The site on 3-hydroxyanthranilate 3,4-dioxygenase posed a problem of mixed charge. Acidic and basic side chains lay close together across a helix, strands and loops, with little hydrophobic surface between them, so a charge that suited one residue risked repelling its neighbor. All structures and outcomes here were computed, and none was measured.

Target sequence: MRELKPFNFREWIDQHRHLLKPPVCNKQVFEDTEFIIMVVGGPNRRKDYHYDEGEEFFYQIEGDMVLKIMEDGKPKDIRIREGDIFLLPPRIPHSPQRFADTVGLVIERKRRPSEKDGLLWYCDNCSNLLYEEYFQLENIEKDLPPVFERFYSSKENRTCKKCGTVMEVP

Starting antibody Fv: VH: EVQLLESGGGLVQPGGSLRLSCAASGFEVDGNRLSWVRQAPGKGLEWVSAIRGSDDETYYADSVKGRFTISRDNSKNTLYLQMNSLRAEDTAVYYCAKFTLTRHYWGQGTLVTVSS VL: DIQMTQSPSSLSASVGDRVTITCRASQSIGNDLNWYQQKPGKAPKLLIYAASTLQSGVPSRFSGSGSGTDFTLTISSLQPEDFATYYCQQLGNSGRVTFGQGTKVEIK

The two are predicted to dock like this:
Amino acid sequence: MRELKPFNFREWIDQHRHLLKPPVCNKQVFEDTEFIIMVVGGPNRRKDYHYDEGEEFFYQIEGDMVLKIMEDGKPKDIRIREGDIFLLPPRIPHSPQRFADTVGLVIERKRRPSEKDGLLWYCDNCSNLLYEEYFQLENIEKDLPPVFERFYSSKENRTCKKCGTVMEVP
Amino acid sequence: EVQLLESGGGLVQPGGSLRLSCAASGFEVDGNRLSWVRQAPGKGLEWVSAIRGSDDETYYADSVKGRFTISRDNSKNTLYLQMNSLRAEDTAVYYCAKFTLTRHYWGQGTLVTVSS
Amino acid sequence: DIQMTQSPSSLSASVGDRVTITCRASQSIGNDLNWYQQKPGKAPKLLIYAASTLQSGVPSRFSGSGSGTDFTLTISSLQPEDFATYYCQQLGNSGRVTFGQGTKVEIK
């Protein structure tokens, strides 16, 4: 049972800064809650896009980030500057790009049983969809790695069917 | 760990130019706010200039506007201050600094002396 | 542009004394006020952020208070290592930064 006591968020961030860099890069502020409230650091540059059926709230506490999105088949970069907030609408594929020694706040909601998350990859050259997989997200640590393995282990999946460009394995 | 190392200070004549460098490690100069702060001998701290994040928005104190230019080179992870039309009152130790909500980082400073 | 006015400009005190330094902003800055300590030949060191929150590793004899325009740094029992100059700083959401003019603390 969680104690009903507020705490100083800036002190909490300072105490957990070692988790806000590789290999971990994030920390949930509260566990097993309706709101998924995460503090996220960097560096982290990803090629995968994430899709979910809820809104995502972003607030850059320290330093900037770039949120890459795919809108109507076209890539777009949304710069979220230090001090900015941004609310991402549901069902927009997005890929956060984070710099070293930065601190962001991300708020999502707990998924409903009927909802699925997605991971998507797009060609670096022409933005053609390479691969997409949808799944019920119950545990980030267990549910995401198999999807990454299925995509990256298959040269066929990494090969753009439109332009032939092959995405490298990271 | 975040580290900042200034270089490029020295003796220069009035009207001359000098470029200061600040080599950064432990973070990317791209995406982070960085500042130059100076301190004349026996005087207080004076903010000089800042550059914001990845959009290169720049800010200057009135005392240096039009003469100093802040910039960065992301490939070298380095911040610069180009100082032109130097005056005697620009004589100071120049610090590179990173200011966040809870942690502030300073370099050790580099001395600029403007004298004939 | 926000102006920060610090007082006194200097003071002398004995070990064990309570020392109070004030900082006034030209307009309300909420609690966006930081306090720095600087010793000769050294870069400034952050003591207090958000007006009243002690930075990690700072002794508990330091405290900050205030909000809006009027802020205070207090040293409850001055120690020999507290000989330094103290600055207030406002760090806004923009790129601009403002320092107070400083308070030199000398120990008798």

HC and LC mark the binder's heavy and light chains, with numbering sequential along each chain. The starting design was the initial running best.

Round 1 combined HC G26H, E28Y and D30V in CDR-H1, which were predicted to hinder binding severely. HC E28 had formed a salt bridge with target R45 and hydrogen-bonded to the backbone of target A100. HC D30 had rested on target F99, while G26 was peripheral. The variant had no reliable pose, so its contacts were unknown, although tyrosine could not have kept the salt bridge.

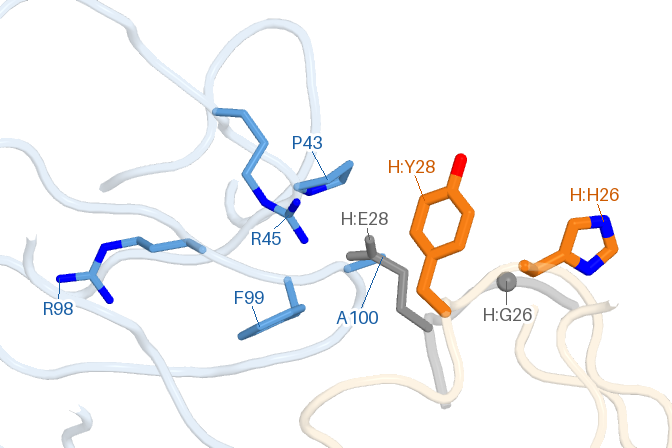
HC E28Y and G26H laid onto the earlier pose near target R45, F99 and A100, with old side chains gray, new ones orange and target residues blue. Each close-up shows one of several predicted models, with close polar atoms joined by dashes; only those that persist from model to model count as bonds in the text.

Round 2 tried HC G26I, HC T100E and LC D32W, giving a weaker predicted binder than the running best. HC T100, in CDR-H3, had hydrogen-bonded to target E62, whereas the other positions only grazed the target. No dependable pose emerged, but a glutamate beside E62 would plausibly have been repelled.

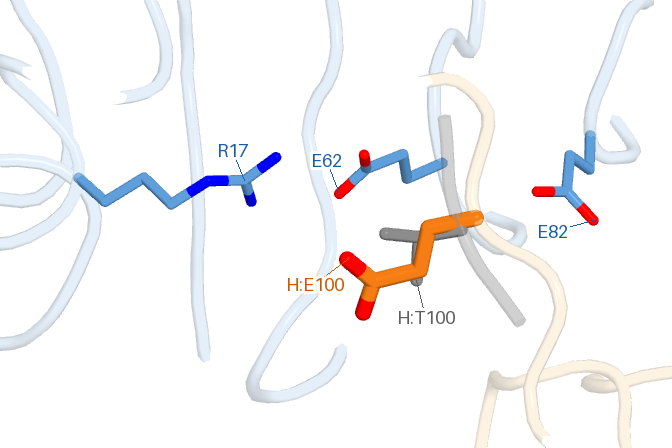
HC T100E with target R17, E62 and E82.

In round 3, HC E28L, Y59L and L101Y shifted predicted binding very unfavorably. HC L101 had lain against target R10, I61 and E62, where helix met strand, and HC Y59 had only brushed target R81. The complex could not be modelled with confidence. Losing the acid at HC 28 and enlarging HC 101 were both possible causes.

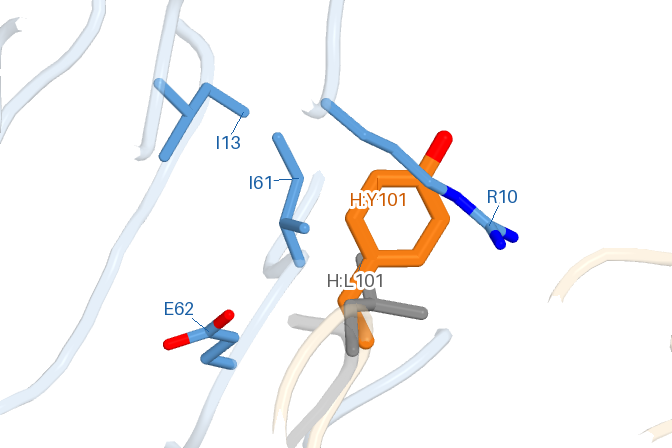
HC L101Y with target R10, I13, I61 and E62.

Round 4 paired HC R33V with R103S, and the binder was expected to be far looser. These arginines had formed salt bridges at separate parts of the site, HC R33 with target loop residue E82 and HC R103 with target helix residue D14. The variant's placement was uncertain, and neither replacement could have paired with an acid.

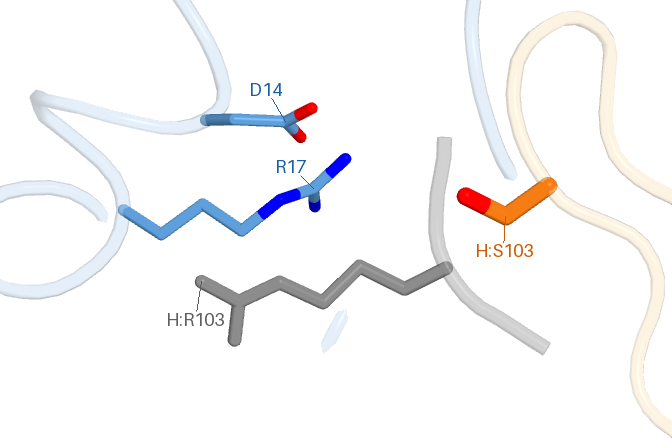
HC R103S with target D14 and R17.

With HC G31D and S54G in round 5, the predicted grip became much looser. The backbones of both original residues had hydrogen-bonded to target D64, and the serine had also bonded to target R79. No trustworthy pose was found. The aspartate may have brought crowding and like charge to a close approach to D64.

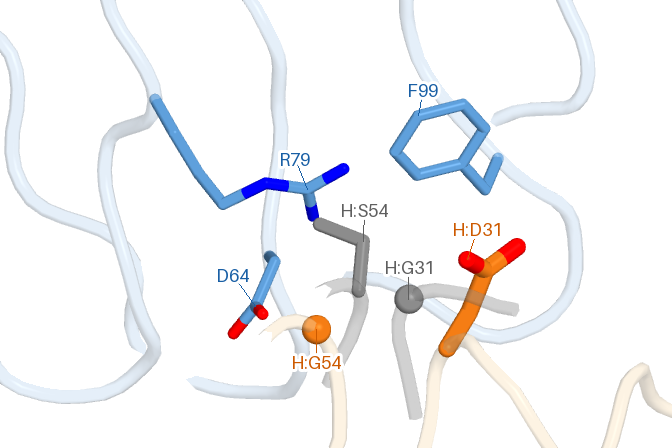
HC G31D and S54G with target D64, R79 and F99.

Round 6 introduced HC R52D, HC K98Y and LC Y49N, which greatly hindered predicted binding. HC R52 had lain against target R81 despite their like charges and hydrogen-bonded to the backbone of target E82. HC K98 had paired with target D101, and framework residue LC Y49 had skimmed the helix. The pose was unresolved, and any attraction between the new aspartate and R81 evidently did not rescue the combination.

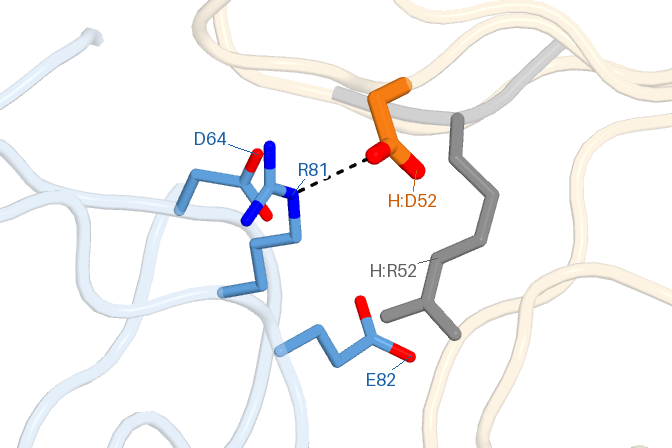
HC R52D with target D64, R81 and E82.

Round 7, with HC G31I and K98R, yielded a much weaker predicted binder. Arginine kept the charge that had paired with target D101, while isoleucine added branched bulk where the backbone met target D64. That made the loss of glycine the likelier cause, though the variant had no credible pose to check.

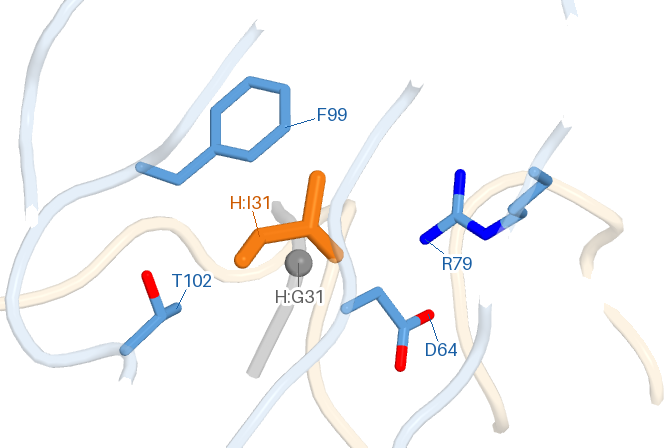
HC G31I with target D64, R79, F99 and T102.

In round 8, HC G31E and T102D moved predicted binding sharply downward. HC T102 had sat against target R10 and hydrogen-bonded to target R17. Aspartate might have suited those arginines, but target D14 and E62 were nearby, and HC G31E put another acid near target D64. The model did not settle on a binding mode.

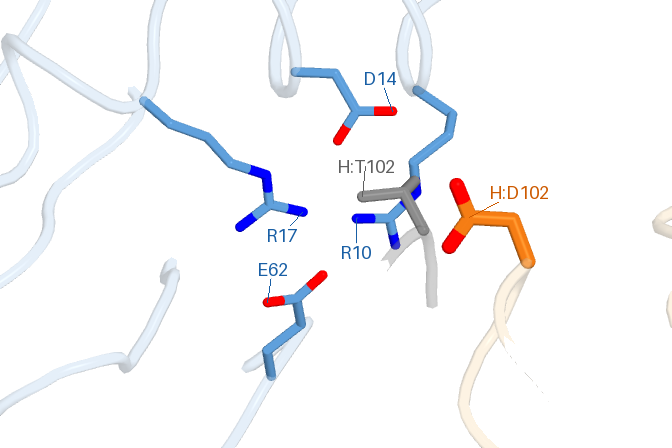
HC T102D with target R10, D14, R17 and E62.

Round 9 brought together HC G53H, K98M and T100L, leaving the binder likely far looser. HC G53, in CDR-H2, had lain just at the edge of target D64. The other substitutions removed the groups that had bonded to target D101 and E62. With no reliable pose, crowding could not be distinguished from the cost of facing acids with nonpolar side chains.

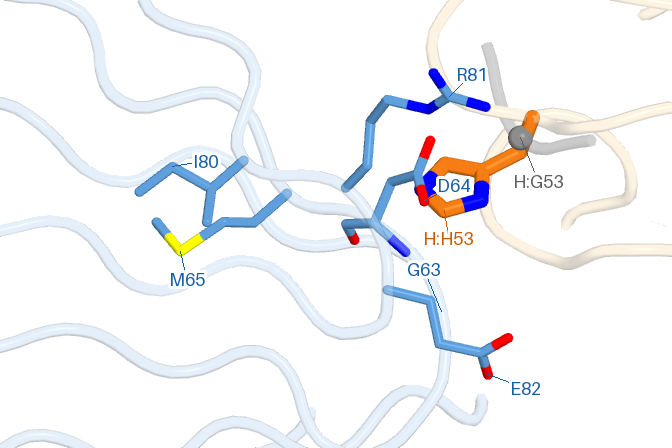
HC G53H laid onto the earlier pose near target D64, M65, R81 and E82.

Once HC E28R and G53T were made in round 10, the binder was expected to hold much more loosely. The former reversed the charge facing target R45, and the latter added a branched side chain beside target D64. Either repulsion or crowding was plausible, and the predicted complex was too uncertain to say which.

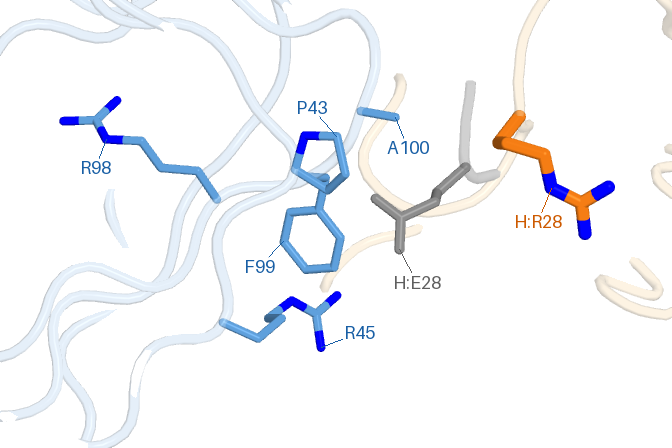
HC E28R with target R45, R98, F99 and A100.

Round 11 tested HC L101R and LC T53D, which strongly hindered predicted binding. Arginine replaced the leucine that had lain against target R10 and I61, and aspartate replaced a CDR-L2 threonine that had touched target E11. Both risked setting like charges together, though no dependable pose showed this. The starting design remained the running best.

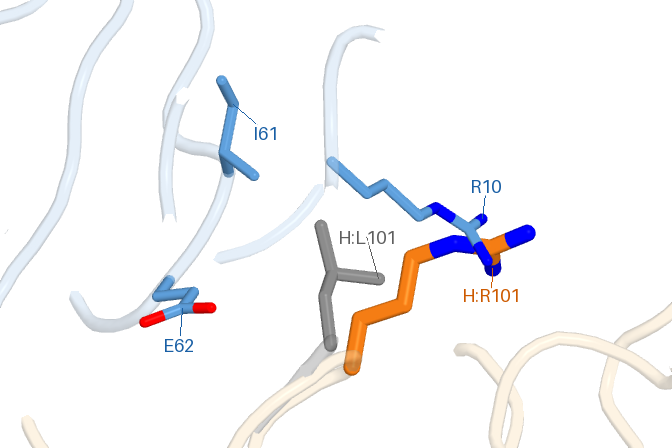
HC L101R laid onto the earlier pose with target R10, I61 and E62.

Round 12 combined HC D30P and S54L, producing a stronger predicted binder. Proline kept the contact with target F99 without the aspartate's charge. Leucine gave up the serine's hydrogen bond to target R79 and spread across target D64, V66, R79 and F99. Covering this partly hydrophobic strand surface probably helped, and proline may have stiffened CDR-H1, but their effects were not separated. Both were carried forward.

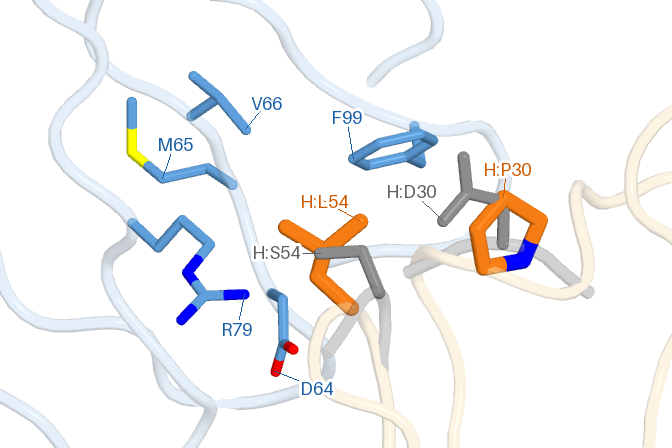
HC S54L and D30P with target D64, V66, R79 and F99.

In round 13, HC E28D and LC D32E shifted predicted binding favorably. The shorter acid at HC 28 kept the salt bridge to target R45 and the hydrogen bond to A100. The longer acid at LC 32, in CDR-L1, formed a salt bridge with target R10, where aspartate had made no steady contact. HC R103 also settled against target D14, while HC L54 eased off target D64. The added reach to R10 was the most evident explanation, and both substitutions joined the running best.

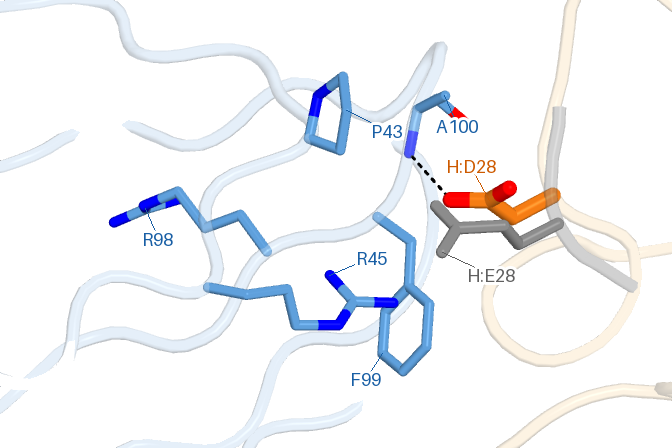
HC E28D with target R45, F99 and A100.

Round 14 paired HC R52F with L101W, and the binder was likely looser than the running best. Tryptophan kept the leucine's contacts and added target F9 and I13, and HC L54 regained its contact with target D64. However, phenylalanine lost the hydrogen bond to the backbone of target E82, and the salt bridge from HC R33 to E82 also disappeared. Those polar losses may have outweighed the extra packing, so tryptophan itself was not shown to be harmful. Neither substitution was kept.

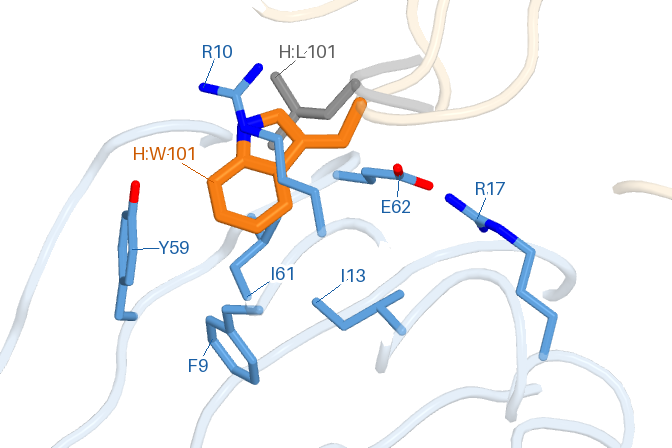
HC L101W with target F9, R10, I13, I61 and E62.

With HC G31T and G53Y in round 15, the predicted grip loosened greatly, and the pair was dropped. Both replaced glycines beside target D64, and the variant could not be placed reliably. Every replacement of either glycine had fared badly, which suggested little room there, although none was tested alone.

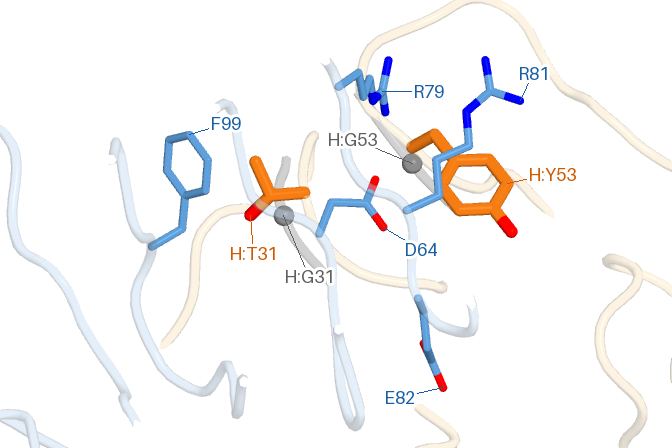
HC G31T and G53Y with target D64, R79, R81, E82 and F99.

Round 16 made HC N32H, D55G and T100G, which greatly helped predicted binding. Histidine preserved the hydrogen bond to the backbone of target A100 and added packing on target D101 and T102. The glycines gave up the salt bridges from HC D55 to target R79 and R81 and the hydrogen bond from HC T100 to target E62.

Elsewhere, the backbone of HC G53 gained a hydrogen bond to target D64, and HC L54 lay against D64 and V66. HC F27 lost its contact with target D101, and HC D28 lost its packing on F99 and its bond to A100. Smaller side chains may have let the loops seat more closely, but no substitution could be credited alone. All three were kept.

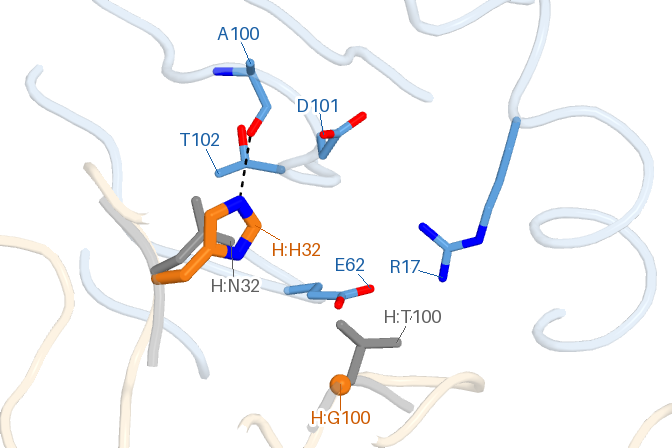
HC N32H and T100G with target E62, A100, D101 and T102.

That variant was the best overall, with a confidently modelled interface and far better predicted binding than the start. It carried HC E28D, D30P, N32H, S54L, D55G and T100G, plus LC D32E. In its structure, HC D56 paired with target R79 and R81, and HC K98 paired with target E62 rather than D101.

Final sequence: VH: EVQLLESGGGLVQPGGSLRLSCAASGFDVPGHRLSWVRQAPGKGLEWVSAIRGLGDETYYADSVKGRFTISRDNSKNTLYLQMNSLRAEDTAVYYCAKFGLTRHYWGQGTLVTVSS VL: DIQMTQSPSSLSASVGDRVTITCRASQSIGNELNWYQQKPGKAPKLLIYAASTLQSGVPSRFSGSGSGTDFTLTISSLQPEDFATYYCQQLGNSGRVTFGQGTKVEIK

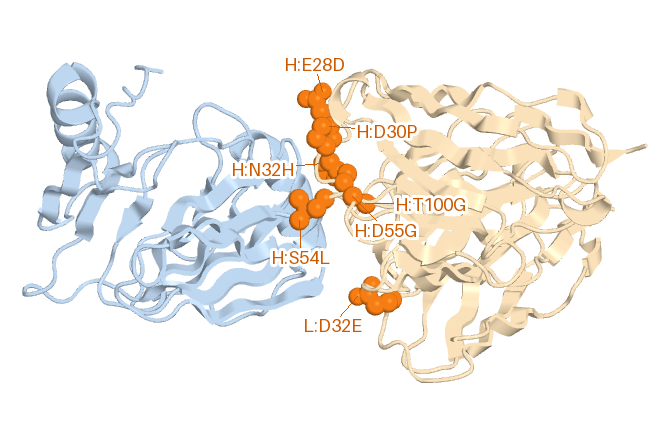
The final complex, with the target pale blue, the binder pale orange and side chains that differ from the start as orange spheres.

For this target, the predictions favored a close backbone approach to D64, with glycine at HC 31 and 53, and nonpolar cover for V66 and F99 from HC L54 and P30. They favored histidine at HC 32 against the target's A100 to T102 loop, leucine at HC 101 between helix and strand, and a small hydrogen-bonding residue at HC 102. Glycine suited HC 55 and 100 in combination with that histidine.

The favored charge pattern placed HC R33 and R52 at target E82, HC K98 at E62 and HC R103 at D14, with acids at HC 28, at HC 56 and, long enough to reach target R10, at LC 32. The predictions argued against adding bulk beside D64, setting like charges together and giving up the bonds to E82. Because substitutions always came in groups, these preferences remained inferences.